The target is a nuclear transport factor 2 family protein from Actinomycetes, possibly a single domain of it.

Target sequence: MAETATEDTRQCARRYFEAWTTGDTATAGAALHPDFQFSAGDMQIDGRDAFLSAGAFPRDAVVTMVAEAYEGGVAFQMYDATLDGRTARIVEQLAVKDGLIVRSTFVTDMASFLALTGR

Starting nanobody (VHH), numbered sequentially along the chain, as is the target: EVQLVESGGGLVQAGGSLRLSCVASGIDSNSNWAAWYRQPPGNERDWVATIFANKPYYADSVKGRFTVSRDNAKNTLYLQMNSLEPEDTATYYCWDGKYDIWGQGTLVTVSS

Folding the sequences together gives this model.
């Protein structure tokens, strides 16, 4: 049962990663639970629709998976976003329940990440 | 069609203040992610300040002197710049993260 939950989580998280990194916002949005919660430090966005309206990850950034791990209903994805020679490393923890992502915890150096956006 | 238009730039003496405005038109909802950047003469564009999900973030060089804010009813992003220094001389651009678009820029010149 734990192995099945882990595999389901991996498939869900990988589908989500592929969708948003290739600009497939419909597929990425469909992976999120309606009550999805996003957090980065003390910042929080409550609700899938609010999150999807918040804006896009920098469209011209090259995103490269560095490491990934999956256990039960939790995914960890470490990736680098590079734009114009600047790189921010992100770790995103995803909580998956019943095939949908219910929470994302986004960990990065916010100044480095925000310096990428808008280039 | 979404457009961003900056205004409020000009010539100001060191120690002075300016407020920049960035008006967004053609939007269907307010962005949770908007920012100010600046490009000093002959230099690369640098991040200045961001509002992300109603939280402000600042580059170290402007923290305590600049304040970013937004009036959602007017679809306007503001940058209040106090205690201006000659090093703040730049063209200031606004950026909207929902649409990944830029304004035309407004020039700020700070004289000693």
């Amino acid at each position: 049962m734990a192995e099945t939950a882990t595999e389901d989580t991996r498939q869900c998280a990988r589908r989500y990663f592929e969708a948003w990194t290739t600009g497939d916002t419909a597929t990425a949005g469909a992976a999120l639970h309606p009550d999805f919660q996003f957090s980065a430090g003390d910042m929080q966005i409550d609700g899938r629709d609010a999150f999807l309206s918040a804006g896009a990850f920098p469209r011209d950034a090259v995103v490269t998976m560095v490491a990934e791990a999956y256990e039960g209903g939790v995914a960890f994805q470490m990736y680098d976003a590079t734009l114009d020679g600047r790189t921010a490393r992100i770790v995103e923890q995803l909580a998956v329940k019943d095939g949908l992502i219910v929470r994302s915890t986004f960990v990065t150096d916010m100044a480095s990440f925000l310096a990428l956006t808008g280039r | 069609e979404v457009q961003l238009v900056e205004s409020g730039g000009g010539l100001v003496q060191a120690g002075g203040s300016l407020r920049l405005s960035c008006v967004a038109s053609g939007i269907d909802s307010n962005s949770n992610w908007a920012a100010w950047y600046r490009q000093p003469p002959g230099n690369e564009r640098d991040w200045v300040a961001t509002i992300f999900a109603n939280k402000p973030y600042y580059a170290d060089s402007v923290k305590g002197r600049f304040t970013v804010s937004r009036d959602n009813a007017k679809n306007t992003l503001y940058l209040q710049m106090n205690s201006l220094e000659p090093e703040d001389t730049a063209t200031y651009y606004c950026w909207d993260g929902k649409y990944d678009i830029w304004g035309q820029g407004t020039l700020v010149t700070v004289s000693s």

All structures here are computed rather than measured, so every effect on binding should be read as a prediction.

## Mutant 1: F52Y+Y57K+Y99R

Binder F52, in CDR2, lies against target F38, M43 and M110, and binder Y57, in the same loop, rests on target M110 and L114. Y99, in CDR3, has no consistent partner. The mutant is predicted to bind far more weakly than the starting design, which remains the incumbent, the best design so far.

No reliable bound structure emerges, so new contacts cannot be assigned. Both CDR2 swaps bring polar groups to a hydrophobic patch, a hydroxyl at 52 and a charged amine at 57. Either could be costly to bury, but their effects cannot be separated from each other or from Y99R.

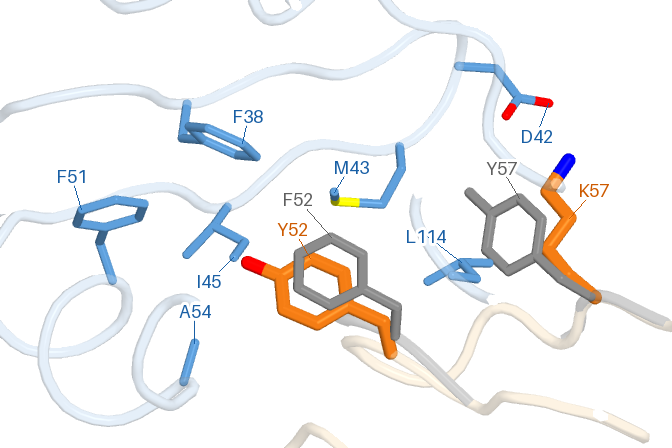
F52Y and Y57K, overlaid on the incumbent's pose near target F38, M43 and L114, with old side chains in gray, new ones in orange and target residues in blue. Only one of the repeated predictions is pictured each time, with dashes for its possible hydrogen bonds; the description keeps to bonds found in a majority of the models.

## Mutant 2: S29N+F52P+D100Y

Binder S29, in CDR1, makes no lasting contact, F52 covers target F38, M43 and M110, and D100, in CDR3, forms a salt bridge with target R59. Predicted binding is much weaker, and the incumbent stays.

The model cannot place this mutant with confidence. Proline removes the aromatic ring at 52 and constrains the backbone, while tyrosine at 100 gives up the charge that pairs with the arginine. Either is a plausible cause.

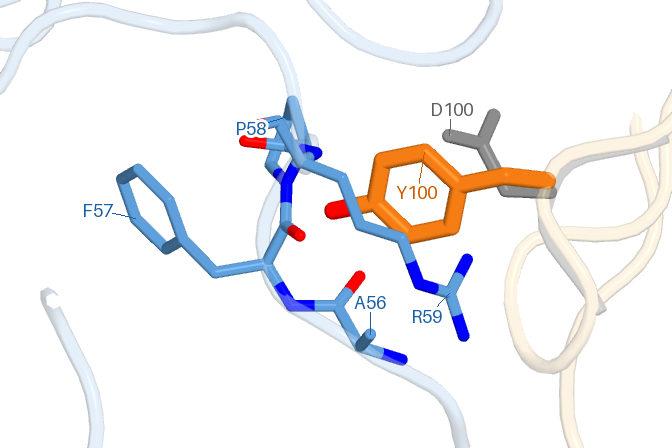
D100Y, overlaid on the incumbent's pose beside target A56, F57, P58 and R59.

## Mutant 3: T50M

Binder T50, in CDR2, sits against L114 on a target helix. This single swap is predicted to be severely deleterious and is not kept.

The binding mode becomes uncertain. Although methionine is chemically compatible with leucine, binder W33, W47 and Y57 already gather around target L114. The likely problem is room, with a short, branched threonine fitting where a long side chain does not.

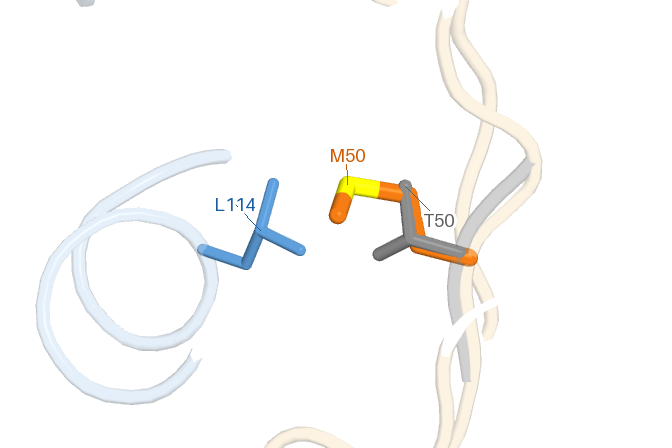
T50M, overlaid on the incumbent's pose next to target L114.

## Mutant 4: G97A

Binder G97, in CDR3, makes a main-chain hydrogen bond to the backbone of A56 in a target loop. The swap is predicted to be neutral, leaving the incumbent in place.

A97 only brushes target G55 and A56, and the hydrogen bond is no longer seen. That bond appears dispensable, and the position has space for a methyl group.

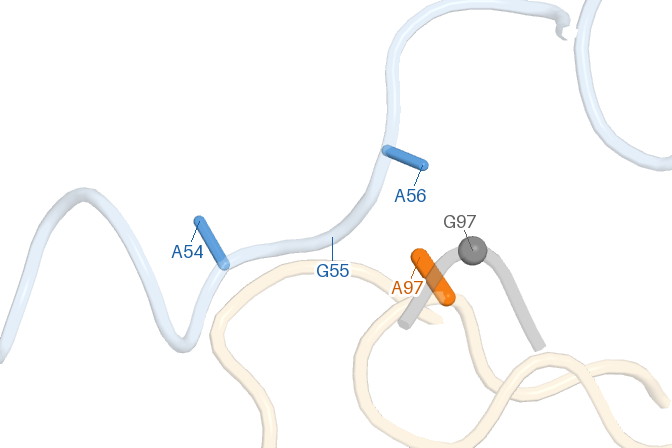
G97A with target A54, G55 and A56.

## Mutant 5: Y57M

The ring of binder Y57 lies across M110 and L114, which are a turn apart on a target helix. With methionine in its place, the nanobody is expected to be a much weaker binder, so tyrosine stays.

No dependable complex is obtained. Because methionine is itself nonpolar, hydrophobicity alone seems insufficient here, and a broad, rigid ring probably covers the two target side chains better than a flexible chain can. The loss of this ring could also account for mutant 1.

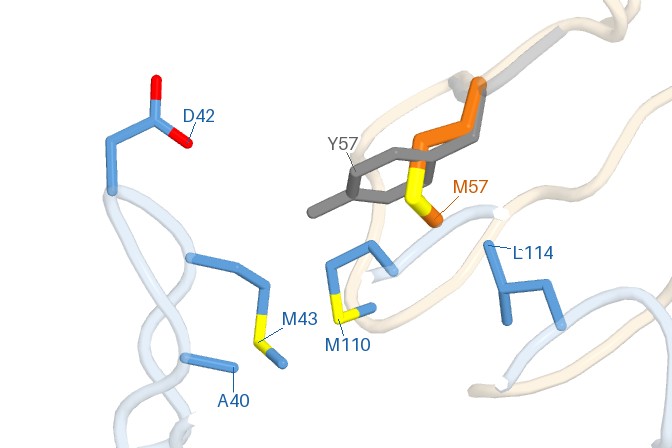
Y57M, overlaid on the incumbent's pose near target M43, M110 and L114.

## Mutant 6: A53D+G97P+Y99M

Binder A53, in CDR2, nestles against M43 and I45 on a target strand. In CDR3, G97 is hydrogen bonded to the backbone of target A56, and Y99 has no regular contact. The combination is predicted to be highly damaging and is discarded.

Its placement on the target is unresolved. Aspartate would set a charge against nonpolar side chains, and proline could distort CDR3 where it passes the target loop. Neither swap is tested alone.

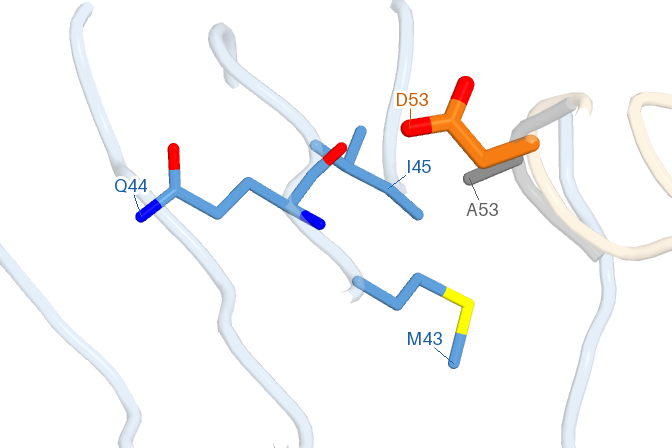
A53D with target M43, Q44 and I45.

## Mutant 7: F52S+K98E+Y99I

Binder F52 engages target F38, M43 and M110. In CDR3, K98 grazes target S53, A54 and G55, while Y99 has no steady partner. This mutant is predicted to bind much more weakly, and the starting design is retained.

The prediction yields no trustworthy arrangement of the two chains. Serine is small and polar, and would probably leave the hydrophobic patch around target M43 uncovered. The charge reversal at 98 and the swap at 99 may also contribute.

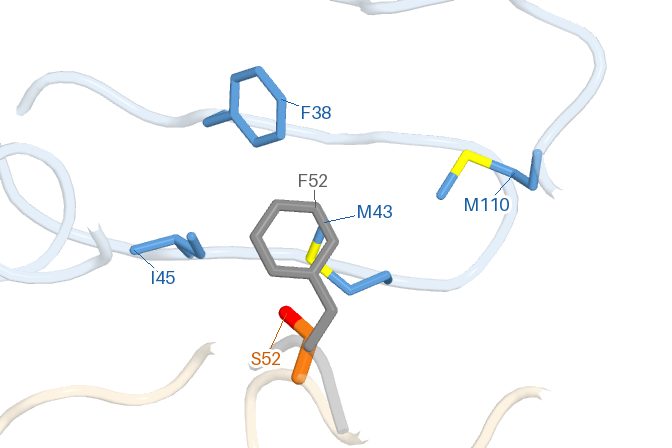
F52S, overlaid on the incumbent's pose among target F38, M43, I45 and M110.

## Mutant 8: F52L+K98Y

The swaps replace binder F52, on the patch formed by target F38, M43 and M110, and binder K98, which skims target S53, A54 and G55. Predicted binding is stronger, and this mutant becomes the incumbent.

L52 keeps only the contact with target M43, and Y98 settles against target S53. Elsewhere, binder Y37 loses its hydrogen bond to the backbone of target L114. Leucine may preserve the nonpolar character of position 52 with an easier fit, and the tyrosine adds contact at the helix. The gain cannot be assigned to either swap alone.

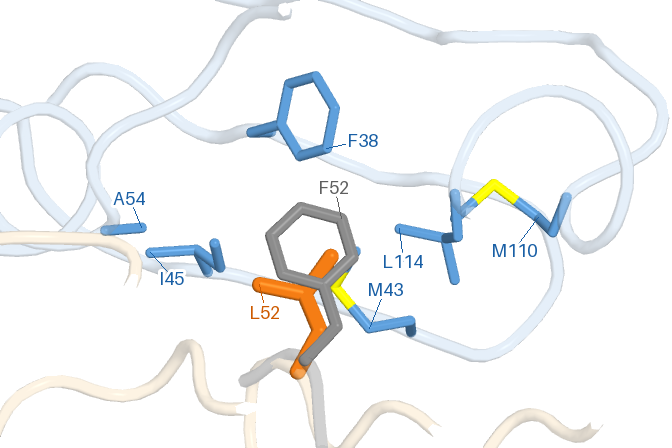
F52L with target F38, M43, I45 and M110.

## Mutant 9: L52V+A53S+G97K

In the new incumbent, binder L52 contacts target M43, binder A53 contacts target M43 and I45, and binder G97 lightly touches target G55. The mutant is expected to be a weaker binder and is not carried forward.

V52 meets target M43 and I45, the new serine at 53 only grazes target I45, and K97 lies against target G55 and A56. Binder W33 trades target G55 and T117 for M43 and I45, and the backbone hydrogen bond from binder Y37 moves from target T117 to L114. This suggests that the nanobody shifts as its CDR2 contacts become shorter or more polar, although no single swap can be blamed.

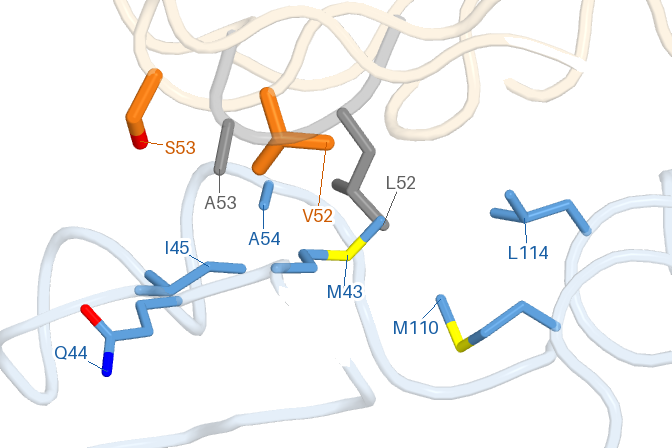
L52V and A53S with target M43, Q44, I45 and M110.

## Mutant 10: N32L+G97A+Y98K

Binder N32, in CDR1, has no stable contact in the incumbent. G97 just reaches target G55, and Y98, which returns to lysine, rests on target S53. Together the swaps are predicted to be beneficial, and all three pass into the new incumbent.

L32 now lies against target A54. A97 and K98 make only glancing contacts around target A54, G55 and R59, with K98 also near target S53. A nonpolar side chain on the alanine is the likeliest source of the gain, since G97A alone was predicted to be neutral, but N32L is not isolated. Tyrosine at 98 is evidently not required.

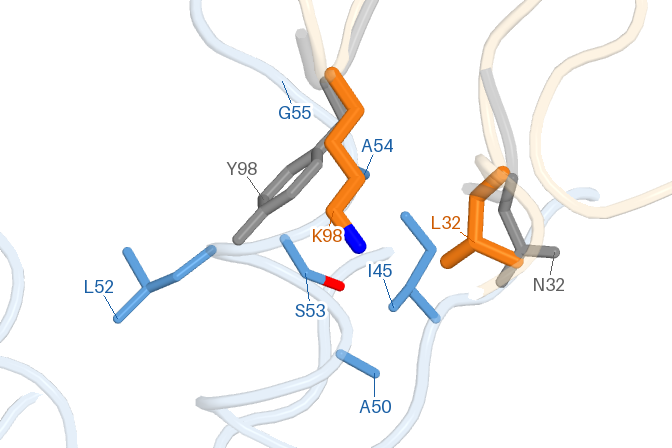
Y98K and N32L with target I45, S53, A54 and G55.

## Mutant 11: W33F+A53L+D100G

Binder W33, in CDR1, spans target A54, G55, F113, L114 and T117. Binder A53 touches target M43, and D100 pairs with target R59. Binding is predicted to be far weaker, so the incumbent is unchanged.

The model does not settle on a credible complex. Each swap has a possible cost: phenylalanine covers less surface than tryptophan, leucine may crowd the target strand, and glycine removes the salt bridge.

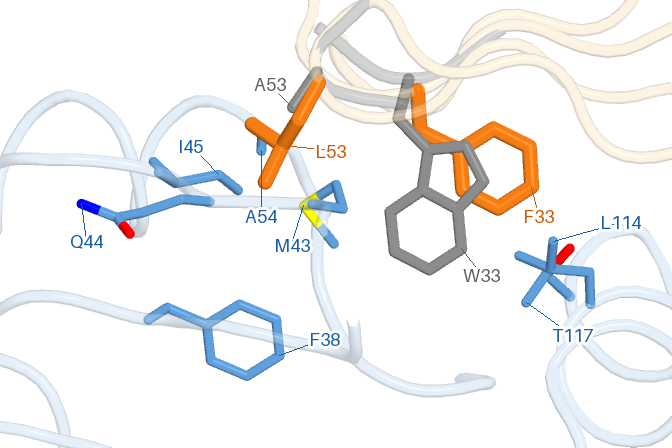
W33F and A53L, overlaid on the incumbent's pose near target M43, I45, A54, L114 and T117.

## Mutant 12: L32I

Binder L32 sits on target A54, and the swap changes its branching without changing its size. The mutant is predicted to bind more tightly and takes over as the incumbent.

I32 keeps the contact with target A54 and also reaches target I45, while binder K98 closes onto target S53. Branching nearer the backbone probably lets isoleucine fill the space between the target's helix and strand better than leucine does.

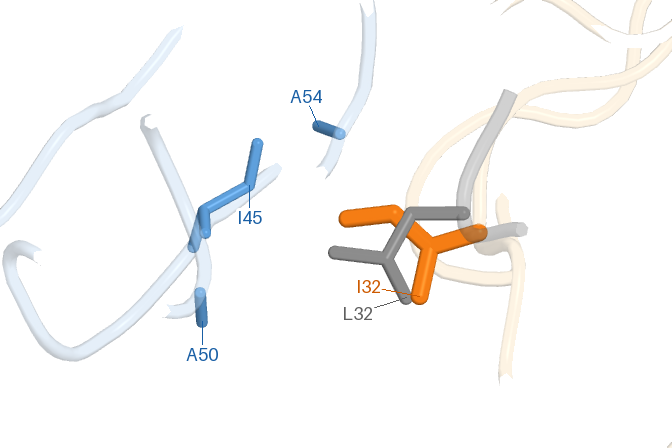
L32I with target I45, A50 and A54.

## Mutant 13: A53I

Binder A53 presents its methyl group to target M43. Isoleucine here is predicted to be strongly deleterious, and alanine is kept.

I53 contacts both target M43 and I45, but binder I32 loses its hold on target I45. The larger side chain seems to compete for the same surface and may push the CDR loops away from the strand. Similar crowding could have affected A53L in mutant 11.

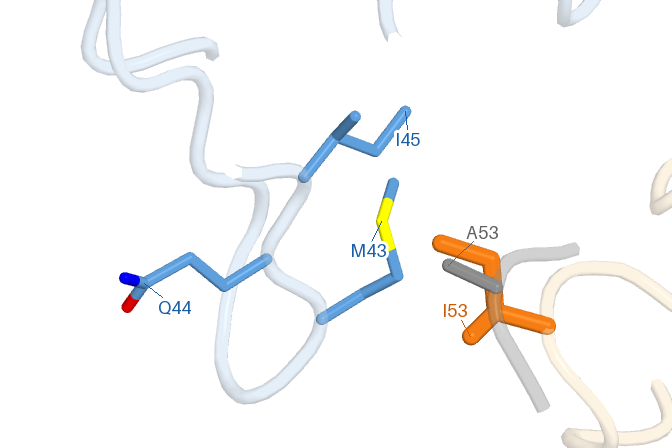
A53I with target M43, Q44 and I45.

## Mutant 14: Y58W

Binder Y58, in CDR2, makes only marginal contact with target A111. The swap is predicted to be tolerated, with no clear gain, and the incumbent stands.

W58 stays just as distant from the target. Binder K98 gains a main-chain hydrogen bond with target A54, while binder Y37 loses its bond to the backbone of target L114. Position 58 is probably too peripheral for a larger ring to matter.

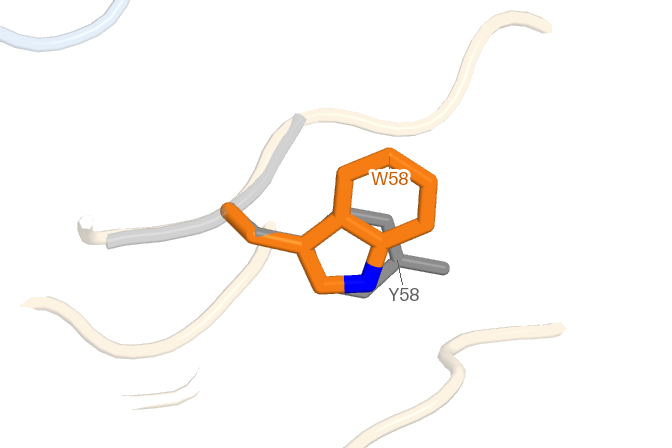
Y58W, with no target residue close enough to be drawn.

## Mutant 15: L52F+W95Y+A97T

Binder L52, which reverts to phenylalanine, contacts target M43. In CDR3, W95 lies over target T117 and G118, and A97 skirts target A54, G55 and A56. The result is expected to be a far weaker binder, and none of the swaps is retained.

No convincing bound structure is found. Phenylalanine at 52 was compatible with a defined complex in the starting design, which casts more suspicion on CDR3. Tyrosine may cover the target's C-terminal loop less well than tryptophan, or threonine may sit poorly at 97, but the causes remain entangled.

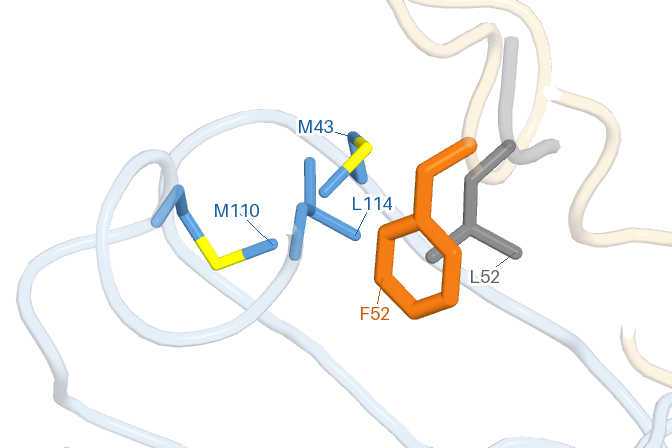
L52F with target M43, M110 and L114.

## Mutant 16: I32V+L52M

Binder I32 bridges target I45 and A54, and binder L52 rests on target M43. Predicted binding is weaker with these two conservative swaps, and the incumbent holds.

V32 touches target A54 but no longer I45, M52 retains target M43, and binder K98 loses its close contact with target S53. The contacts gained in mutant 12 thus disappear, suggesting that valine is too short. A cost from the more flexible methionine cannot be excluded.

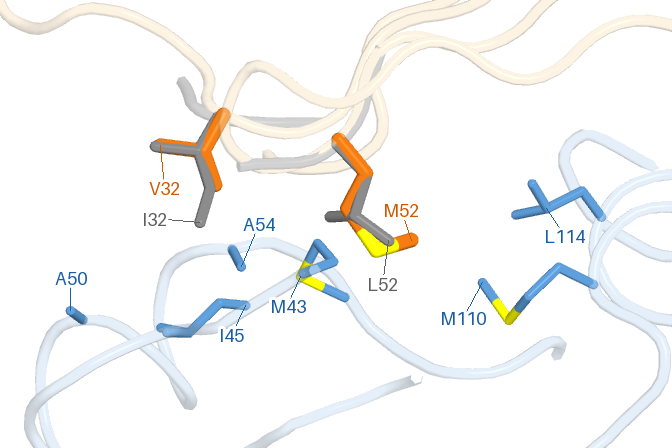
I32V and L52M with target M43, I45, A54 and M110.

## Mutant 17: L52P+Y58L

Binder L52 lies against target M43, whereas Y58 is at the fringe of the interface near target A111. The pair is predicted to be very damaging and is dropped.

The docking geometry is left undetermined. Given how little position 58 touches, proline is the more likely cause. It has less reach than leucine and may reshape CDR2, as it may have done in mutant 2.

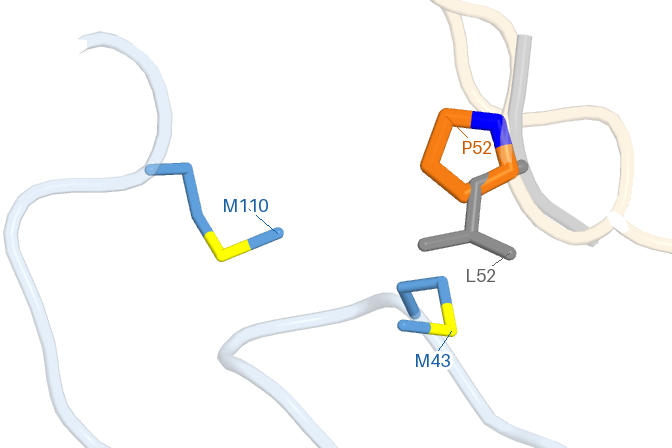
L52P, overlaid on the incumbent's pose beside target M43 and M110.

## Mutant 18: L52G+Y58W

These swaps replace binder L52, the partner of target M43, and binder Y58, which hardly meets target A111. The mutant is predicted to bind far more weakly, and the incumbent remains.

A well-defined complex does not form in the model. Since Y58W alone was predicted to be tolerated in this same background, the loss points to L52G. Glycine presumably leaves a gap beside target M43 and loosens the loop.

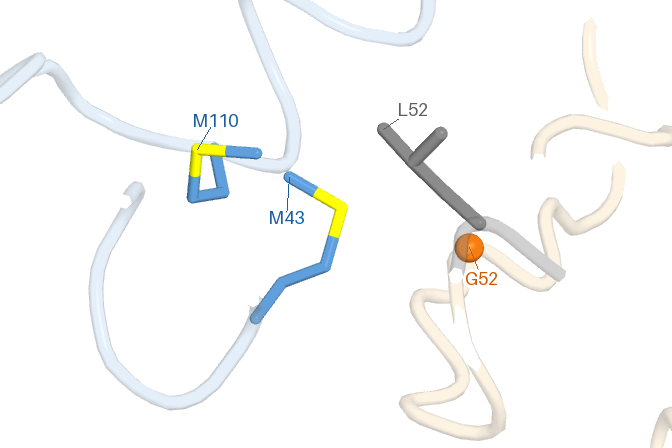
L52G with target M43 and M110.

## Mutant 19: Y58K

Binder Y58, in faint contact with target A111, is exchanged for a charged residue. The effect is predicted to be neutral, and the swap is not adopted.

K58 also just grazes target A111. Binder Y37 gains a close contact with target T117 and loses its hydrogen bond to the backbone of target L114. With tyrosine, tryptophan and lysine faring alike, this side chain appears to contribute little.

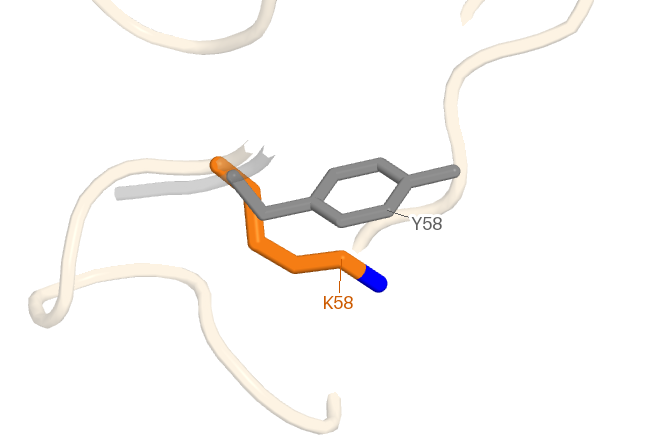
Y58K, with no target residue near enough to appear.

## The resulting design

The best design overall is mutant 12, which differs from the start by N32I+F52L+G97A. It is predicted to bind far more tightly than the starting nanobody, and its interface is modeled with confidence.

Final sequence: EVQLVESGGGLVQAGGSLRLSCVASGIDSNSIWAAWYRQPPGNERDWVATILANKPYYADSVKGRFTVSRDNAKNTLYLQMNSLEPEDTATYYCWDAKYDIWGQGTLVTVSS

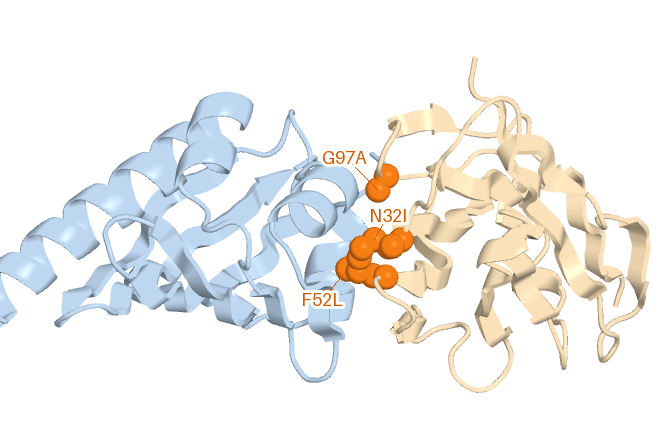
The whole final complex, with the target in pale blue, the binder in pale orange and the side chains that differ from the start as orange spheres.

## What the target asks of a binder

The predictions favor close, nonpolar coverage of two neighboring target surfaces. The first runs from the helix bearing M110 and L114 into the loop at T117 and G118. Binder W33, W47, T50 and Y57 surround target L114, binder W95 and W102 cover the loop, and binder Y37 hydrogen bonds to its backbone and to target T117. Single swaps support a compact residue at 50 and an aromatic ring at 57, while the case for keeping the tryptophans and Y37 rests mainly on their modeled contacts.

The second surface, target M43, I45 and A54, calls for precise sizing. The predictions favor isoleucine at binder position 32, leucine at 52 and alanine at 53. At the rim, binder K55 forms a salt bridge with target D42, though its contribution is untested. Position 58 accepts varied side chains, and 97 accepts glycine or alanine.

The predictions argue against added bulk at binder positions 50 and 53, loss of the ring at 57, and glycine at 52. Proline at 52 and polar or charged groups at 52, 53 or 57 also look unfavorable, although that evidence comes only from combined swaps.